The target was a glycosyltransferase family A protein from Microcystis aeruginosa.

Target sequence: MLASFNQPILSIVSPTIGNFSGYWLQQLLSVQGNVEFILVYPPGTTAAFIADPRVKILYSLYKGETPQRAFGLMNATGQYILALDDDDFVHPDVVSHIPHPQLSHKLSPSRDLSKNT

Starting minibinder sequence: MDRYIFIIKNDPDESLEERMEQVAYGLARYDAEKRGDTNPDNKSDFKAVKDFIKKIFQEVLKNQ

Backbone model:
Amino acid sequence: MLASFNQPILSIVSPTIGNFSGYWLQQLLSVQGNVEFILVYPPGTTAAFIADPRVKILYSLYKGETPQRAFGLMNATGQYILALDDDDFVHPDVVSHIPHPQLSHKLSPSRDLSKNT
Amino acid sequence: MDRYIFIIKNDPDESLEERMEQVAYGLARYDAEKRGDTNPDNKSDFKAVKDFIKKIFQEVLKNQ
């Protein structure tokens, strides 16, 4: 649990149903700094455990990308809040570029470079 | 691929209504660009998203 003085610089809000690739998650967690990663699942699902303490799992009231994204955006606590789909990427140094962040190249969610598992 | 980068400054002094306006505006833009909509002055979309955000925010508070 973060103390009140340890507000994240950036909240990254990602609606998901949990079908993101391991590569996407690895790239997301490569983001450096005081960041919270808010993954918003629809009601009635169970998120897999993620062993990064910056990750927060929320369950929205309504399924759908827009309701899930809205739920995360309204609950985010960072100084800046960024929407990121679970098939989009940001550079690991994105915090140093606020307020002018840059997206990296998008990869298809069904393509997984770590597929050897 | 070109995506609208949706980022909000979270100002602790903003009113609840101001926060909802910022989120609604950004979501309307984000959703429009995701579906390829080229109508930049679609006021009905912004109003619809704003009303939707007001509903969601009230439901979030009740469900805590």

All structures and binding effects described here, however plausible, were computed rather than measured.

## Variant 1

The interaction made by the Leu27Phe and Lys55Gln variant was predicted to lose strength against the starting design, which remained the running best. Leu27, in the binder's first helix, had rested against target Arg69, Ala70 and Leu73, and Lys55, in its second, against target Tyr62. The variant could not be placed reliably, but a rigid ring may have crowded the space that leucine filled.

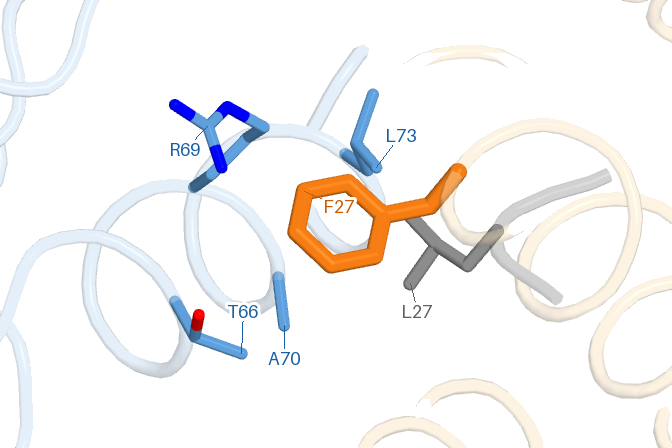
Leu27Phe near target Arg69, Ala70 and Leu73, with the old side chain gray, the new one orange and target residues blue. Only one of the repeated predictions is pictured each time, with dashes for its possible hydrogen bonds; the discussion ignores those that don't recur across predictions.

## Variant 2

The Phe6Leu and Lys34Tyr variant, set against the running best, was a weaker predicted binder and was dropped. Phe6, in the binder's strand, had touched target Leu73 and Ala83, while Lys34, in the first helix, had formed salt bridges with target Glu65 and Asp85. No dependable pose emerged, although neutral tyrosine could not have replaced those charge pairs.

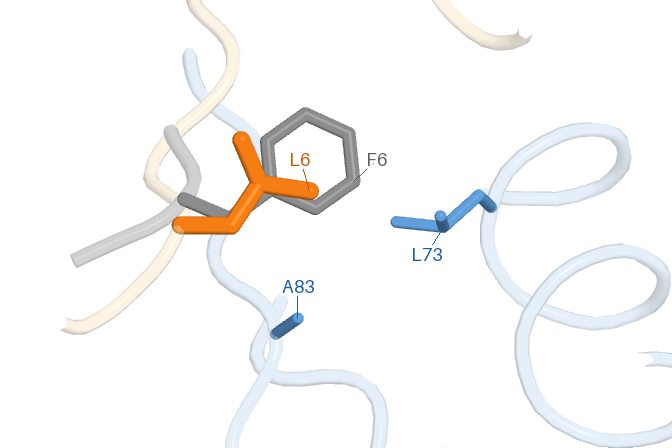
Phe6Leu, overlaid on the earlier pose, near target Leu73 and Ala83.

## Variant 3

When the binder took on Glu59Val and Val60Ser, the predicted result was essentially no change in binding, and neither was kept. These second-helix positions had lacked any steady target contact. In a shifted pose, Val59 lay against target Leu61 and Ser60 grazed it, apparently to little benefit.

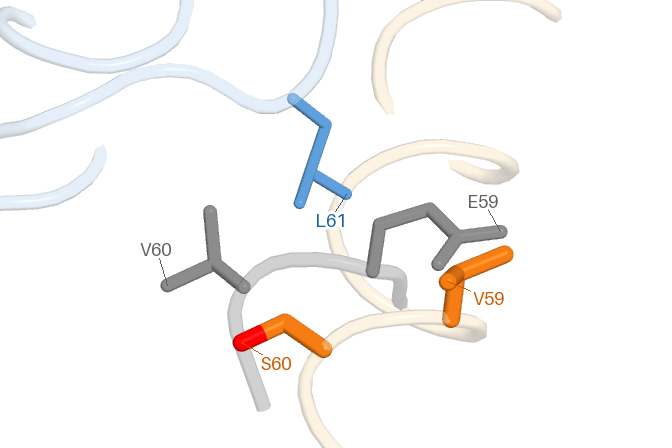
Glu59Val and Val60Ser near target Leu61, with the old binder overlaid on the new pose.

## Variant 4

With Lys34Asp and Asn63Gly, predicted binding deteriorated relative to the running best, and both were discarded. The variant's placement was uncertain. Binder Asn63 had made no steady contact, so the likelier cause was the charge reversal at position 34, which would set a carboxylate against acidic target Glu65 and Asp85.

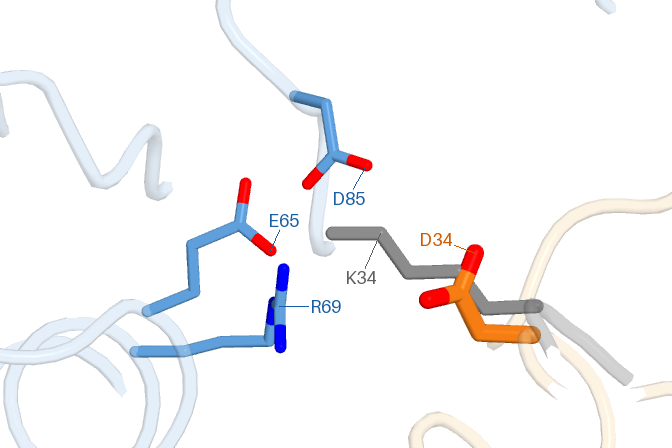
Lys34Asp, overlaid on the earlier pose, near target Glu65, Arg69 and Asp85.

## Variant 5

Ile7Ser and Ile56Tyr left predicted binding about the same and were not retained. In the binder's strand, Ile7 had packed against target Tyr80, Ile98 and Pro101, whereas serine only brushed Pro101 and Leu107. Binder Tyr56 preserved contact with target Tyr62 and Phe71 and added packing and a backbone hydrogen bond at Leu61. Gains and losses may have cancelled as the pose shifted.

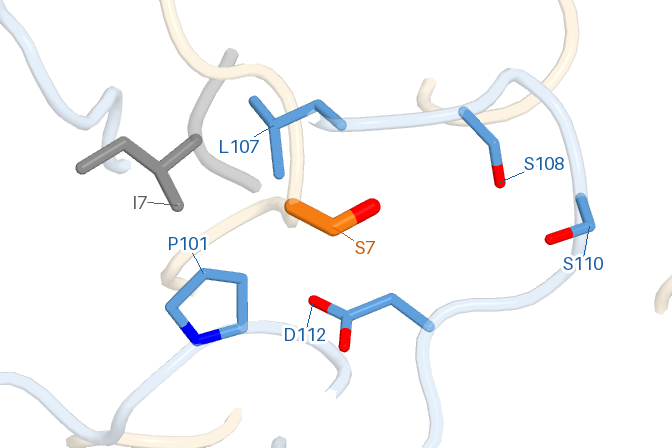
Ile7Ser near target Pro101 and Leu107, with the old binder overlaid on the new pose.

## Variant 6

For the Ile7Leu, Gln22Phe and Phe57His variant, the computed verdict was an impaired binder, and it was set aside. No trustworthy pose was found. Binder Gln22 had no steady partner, but Phe57 had leaned on target Met74, a nonpolar surface that histidine might suit less well. The effect of the conservative change at position 7 could not be separated.

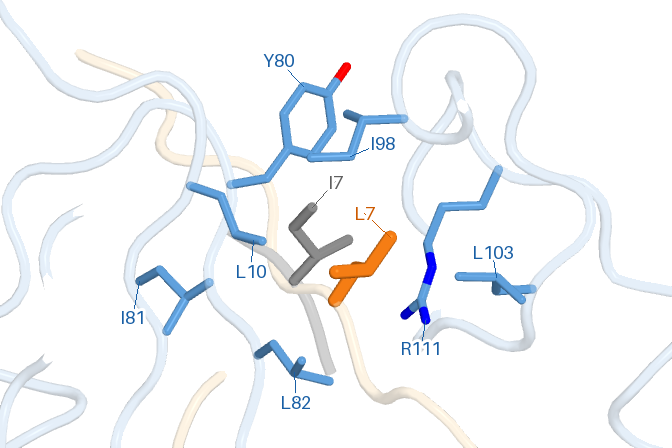
Ile7Leu near target Tyr80, Leu82 and Ile98.

## Variant 7

The interaction made by the Arg3Lys and Asp31Leu variant lost predicted strength against the running best, which stood. Binder Arg3, in a loop, had paired with target Asp88, and lysine retained the necessary charge. Leucine, however, could reproduce neither the hydrogen bond from first-helix Asp31 to target Thr66 nor its salt bridge with Arg69. Without a reliable pose, the cause remained open.

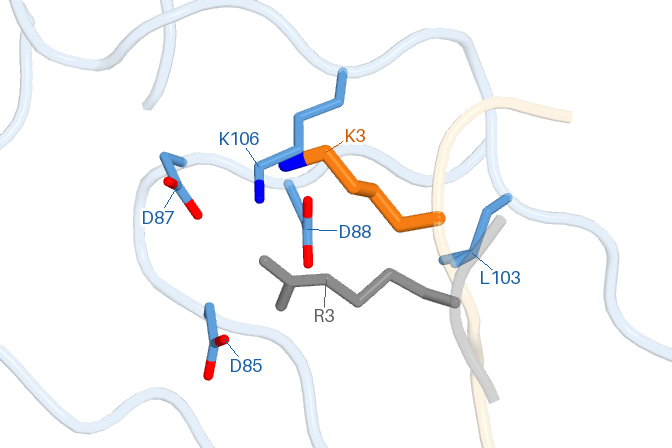
Arg3Lys, overlaid on the earlier pose, near target Asp88 and Leu103.

## Variant 8

The Leu27Asp and Phe57Trp variant was expected to bind more weakly than the running best and was not pursued. Its position on the target was unresolved. Aspartate at binder position 27 would bring a charge against nonpolar target Ala70 and Leu73, a cost that nearby Arg69 might not repay. Tryptophan may also have been too bulky beside target Met74.

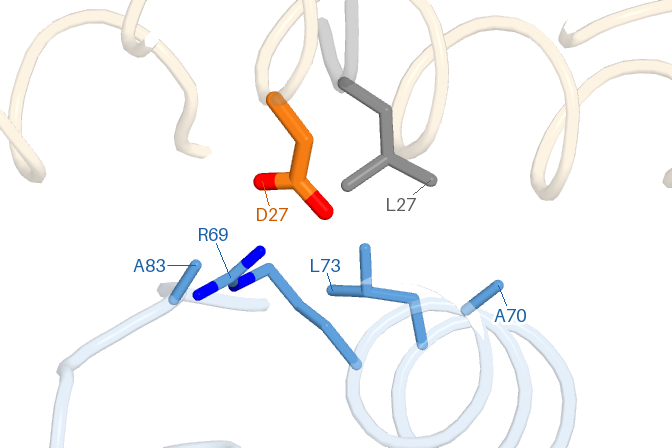
Leu27Asp, overlaid on the earlier pose, near target Arg69, Ala70 and Leu73.

## Variant 9

Introducing Asp31Ile and Phe52Leu produced no real change in predicted binding, so neither was adopted. As the pose shifted, binder Ile31 gave up the polar bonds to target Thr66 and Arg69 and only skimmed Thr66. Second-helix Leu52 kept phenylalanine's contact with target Pro67 and reached Thr66 too. The salt bridge at position 31 therefore seemed dispensable, at least in this pairing.

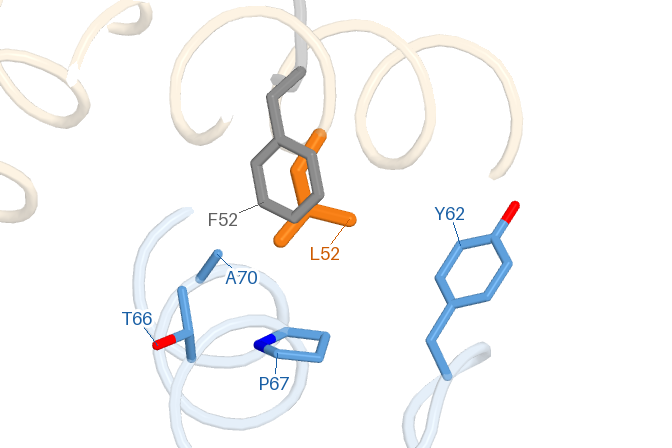
Phe52Leu near target Tyr62, Thr66 and Pro67.

## Variant 10

With Phe6Leu, Ile8Leu and Lys9Glu, predicted binding stayed roughly level, and the running best was retained. Despite a shifted pose, binder Leu6 and Leu8 kept their backbone hydrogen bonds to target Ala83 and Ile81. Leu6 lost its packing on target Leu73 and Ala83, Leu8 gained some on Ile81, and Glu9 lay on Tyr80 as lysine had. Strand pairing uses main-chain atoms, which may explain this tolerance.

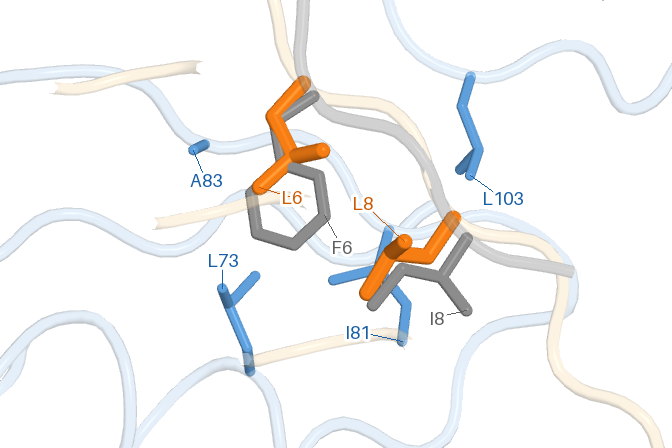
Phe6Leu and Ile8Leu near target Leu73, Ile81 and Ala83, with the old binder overlaid on the new pose.

## Variant 11

Lys9Val and Asn63Tyr left computed binding essentially unchanged and were not carried forward. Binder Val9 still rested on target Tyr80, and Tyr63, like asparagine, found no steady partner. The pose moved, losing hydrogen bonds to target Ala83 and Thr66. Since lysine, glutamate and valine all met Tyr80, charge appeared unimportant at position 9.

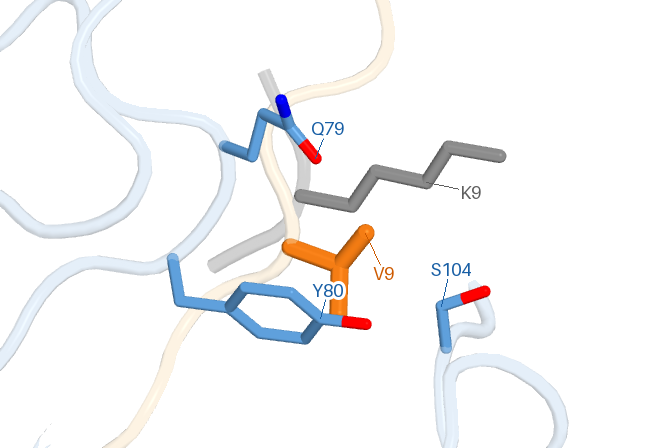
Lys9Val near target Gln79 and Tyr80, with the old binder overlaid on the new pose.

## Variant 12

The Ile7Phe and Asn10Leu variant was judged an equivalent binder by prediction and was not kept. In a shifted pose, binder Phe7 held target Tyr80 and Ile98 but exchanged Pro101 for the target's Leu10. In the binder's loop, leucine lost asparagine's hydrogen bond to the target Gly78 backbone while preserving main-chain pairing with Gln79. The added hydrophobic bulk brought no evident advantage.

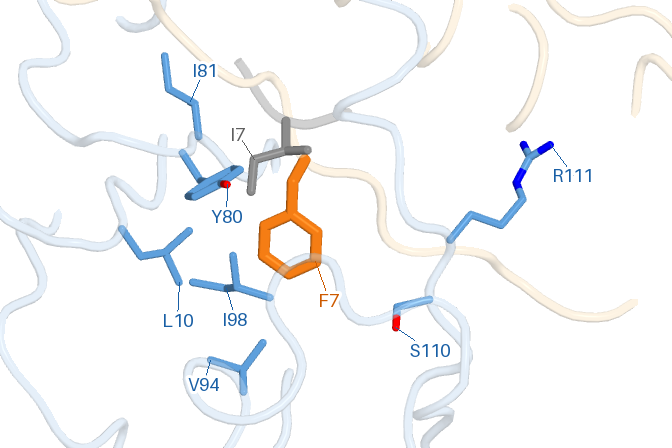
Ile7Phe near target Leu10, Tyr80 and Ile98.

## Variant 13

The interaction made by the Phe6Leu, Ile7Leu and Lys34Arg variant gained predicted strength, making it the new running best. Binder Leu6 released target Leu73 but kept its hold on Ala83. Leu7 retained target Tyr80 and Pro101 and traded Ile98 for Leu82 and Pro99.

Binder Arg34 formed salt bridges with target Asp85 and Asp88, rather than Glu65 and Asp85, and no longer sat close to the like charge of target Arg69. Its broad guanidinium group plausibly suited this acidic patch. Both leucine substitutions had appeared in weaker predicted binders with other partners, and no single change could be credited here.

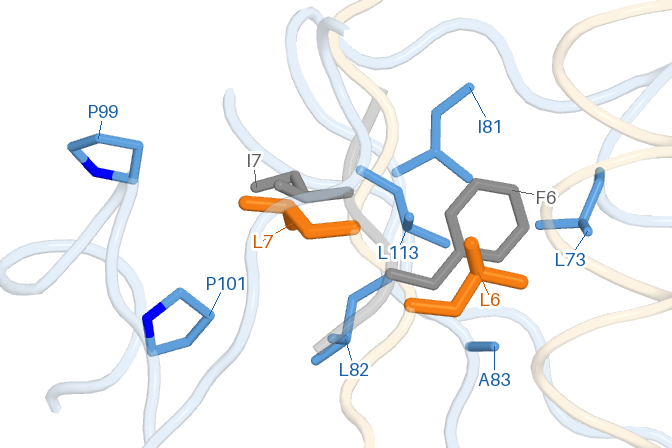
Ile7Leu and Phe6Leu near target Leu82, Ala83, Pro99 and Pro101.

## Variant 14

The Lys55Arg and Ile56Val variant, set against the running best, was a comparable binder in the model and was passed over. Binder Arg55 lost lysine's contact with target Tyr62. Ile56 had by now settled on target Ala70 and Phe71, whereas the shorter valine scarcely reached Tyr62 and Ala70. New packing between binder Val60 and target Phe71 may have compensated.

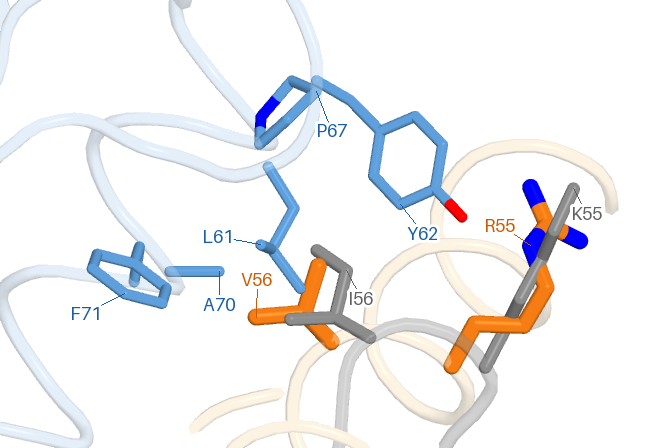
Ile56Val and Lys55Arg near target Tyr62, Ala70 and Phe71.

## Variant 15

When the binder took on Asp31Asn and Ile56Met, the result was a predicted improvement, and both joined the running best. Binder Asn31 kept the hydrogen bond to target Thr66 without the salt bridge to Arg69. Met56 touched target Ala70 and Phe71, as isoleucine had, while binder Lys55 left target Tyr62. These contacts did not explain the gain, though flexible methionine may have fitted the surface more closely.

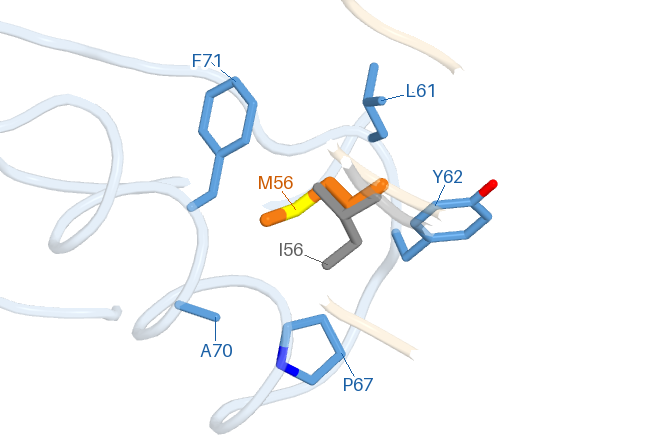
Ile56Met near target Pro67, Ala70 and Phe71.

## Variant 16

With Leu27Lys and Asn31His, predicted binding deteriorated sharply, and both were rejected. No credible pose was obtained. Lysine would replace the binder's nonpolar contact on target Ala70 and Leu73 with a positive charge beside Arg69, and histidine might disturb the hydrogen bond to target Thr66. Each replacement of Leu27 had now accompanied a predicted loss, though always alongside another substitution.

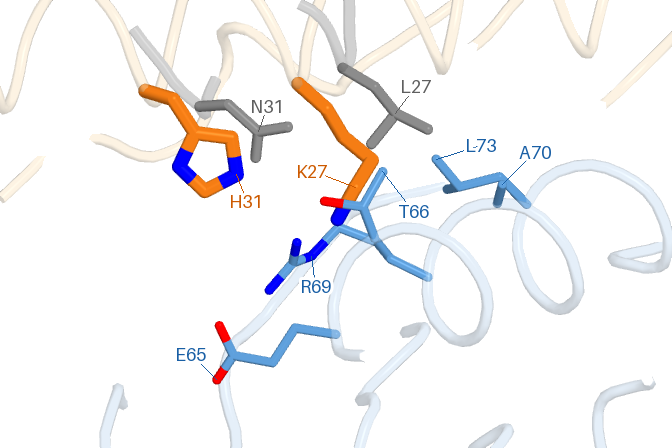
Leu27Lys and Asn31His, overlaid on the earlier pose, near target Thr66, Arg69 and Leu73.

## Variant 17

Asp41Gln and Phe52Leu strengthened predicted binding and entered the running best. Binder loop position 41 made no steady contact before or after. Leu52 kept target Tyr62 and Pro67 and added Thr66, while binder Lys55 regained Tyr62 and Met56 moved from target Ala70 to Pro67. The smaller side chain may have let the second helix settle better, although its earlier pairing with Asp31Ile had been about neutral.

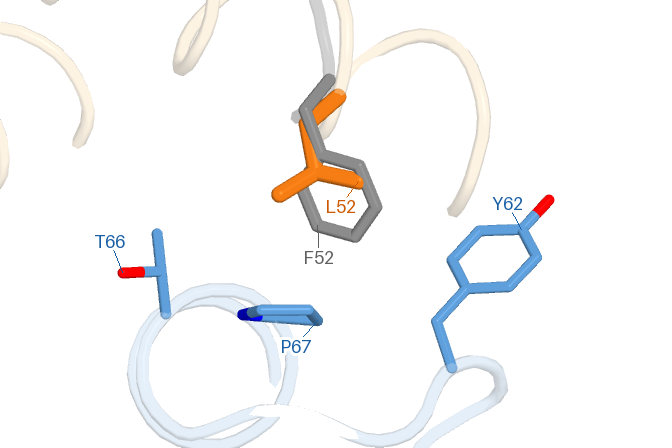
Phe52Leu near target Tyr62, Thr66 and Pro67.

## Variant 18

For the Ile8Met and Arg19Trp variant, the predicted verdict was a severely impaired binder, and it was abandoned. First-helix Arg19 had touched target Met74 and hydrogen bonded to the backbone of Leu73 and Ala76, probably capping the end of a target helix. Tryptophan lost these bonds and lay on target Ile81.

Binder Met8 contacted target Tyr80 instead of Leu73 and lost its strand pairing with Ile81. The pose shifted, and binder Met20 and Val23 left target Met74. Adjacent anchors thus appeared to have failed together.

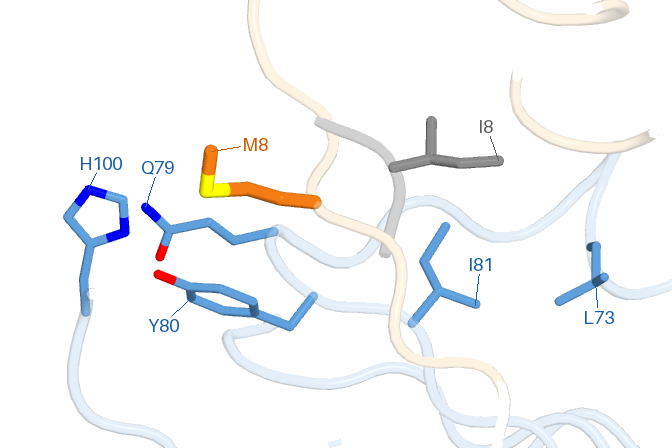
Ile8Met near target Leu73, Tyr80 and Ile81.

## Variant 19

The interaction made by the Arg3Lys and Val60Glu variant gained predicted strength over the running best, and both were kept. Binder Lys3 preserved arginine's contact with target Leu103 and its salt bridge with Asp88, against which it now also packed. Glu60 gave up valine's contact with target Leu61, but binder Met56 reached that residue and Phe57 gained target Phe71. This repacking may have contributed, and the result suggested that lysine alone had not caused the loss in variant 7.

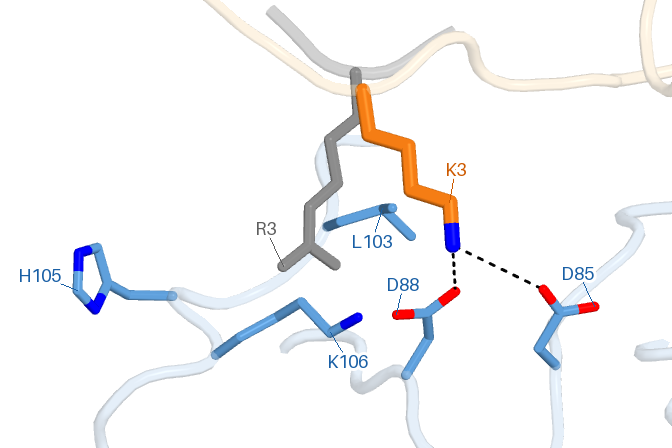
Arg3Lys near target Asp88 and Leu103.

## What the predictions favored

The best design overall carried Arg3Lys, Phe6Leu, Ile7Leu, Asp31Asn, Lys34Arg, Asp41Gln, Phe52Leu, Ile56Met and Val60Glu. It was predicted to bind far better than the starting design, with a confidently modelled interface.

Final sequence: MDKYILLIKNDPDESLEERMEQVAYGLARYNAERRGDTNPQNKSDFKAVKDLIKKMFQEELKNQ

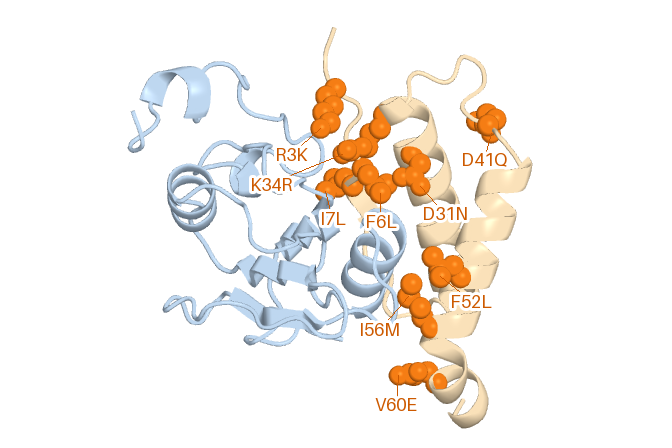
The final complex, with the target pale blue, the binder pale orange and side chains that differ from the start as orange spheres.

The predictions favored a binder whose positions 6, 8 and 10 paired through the backbone with target Ala83, Ile81 and Gln79. Leucine suited positions 6 and 7, the latter lying against target Tyr80, Leu82, Pro99 and Pro101, while position 9 tolerated varied side chains.

The target helix spanning Thr66 to Asn75 called mainly for nonpolar partners: binder Met20, Val23 and Leu27 from the first helix, and Leu52, Ile53, Met56 and Phe57 from the second, which also covered target Leu61 and Tyr62. Around this core, the models favored positive charges at binder positions 3 and 34 for target Asp88 and Asp85, a small hydrogen-bonding residue at 31 for target Thr66, and arginine at 19 for the target backbone.

Because substitutions always came in groups, the cautions were inferences. The predictions argued against a charge or an aromatic ring at binder position 27, tyrosine or an acid at 34, histidine or tryptophan at 57, and disturbing Ile8 and Arg19 together.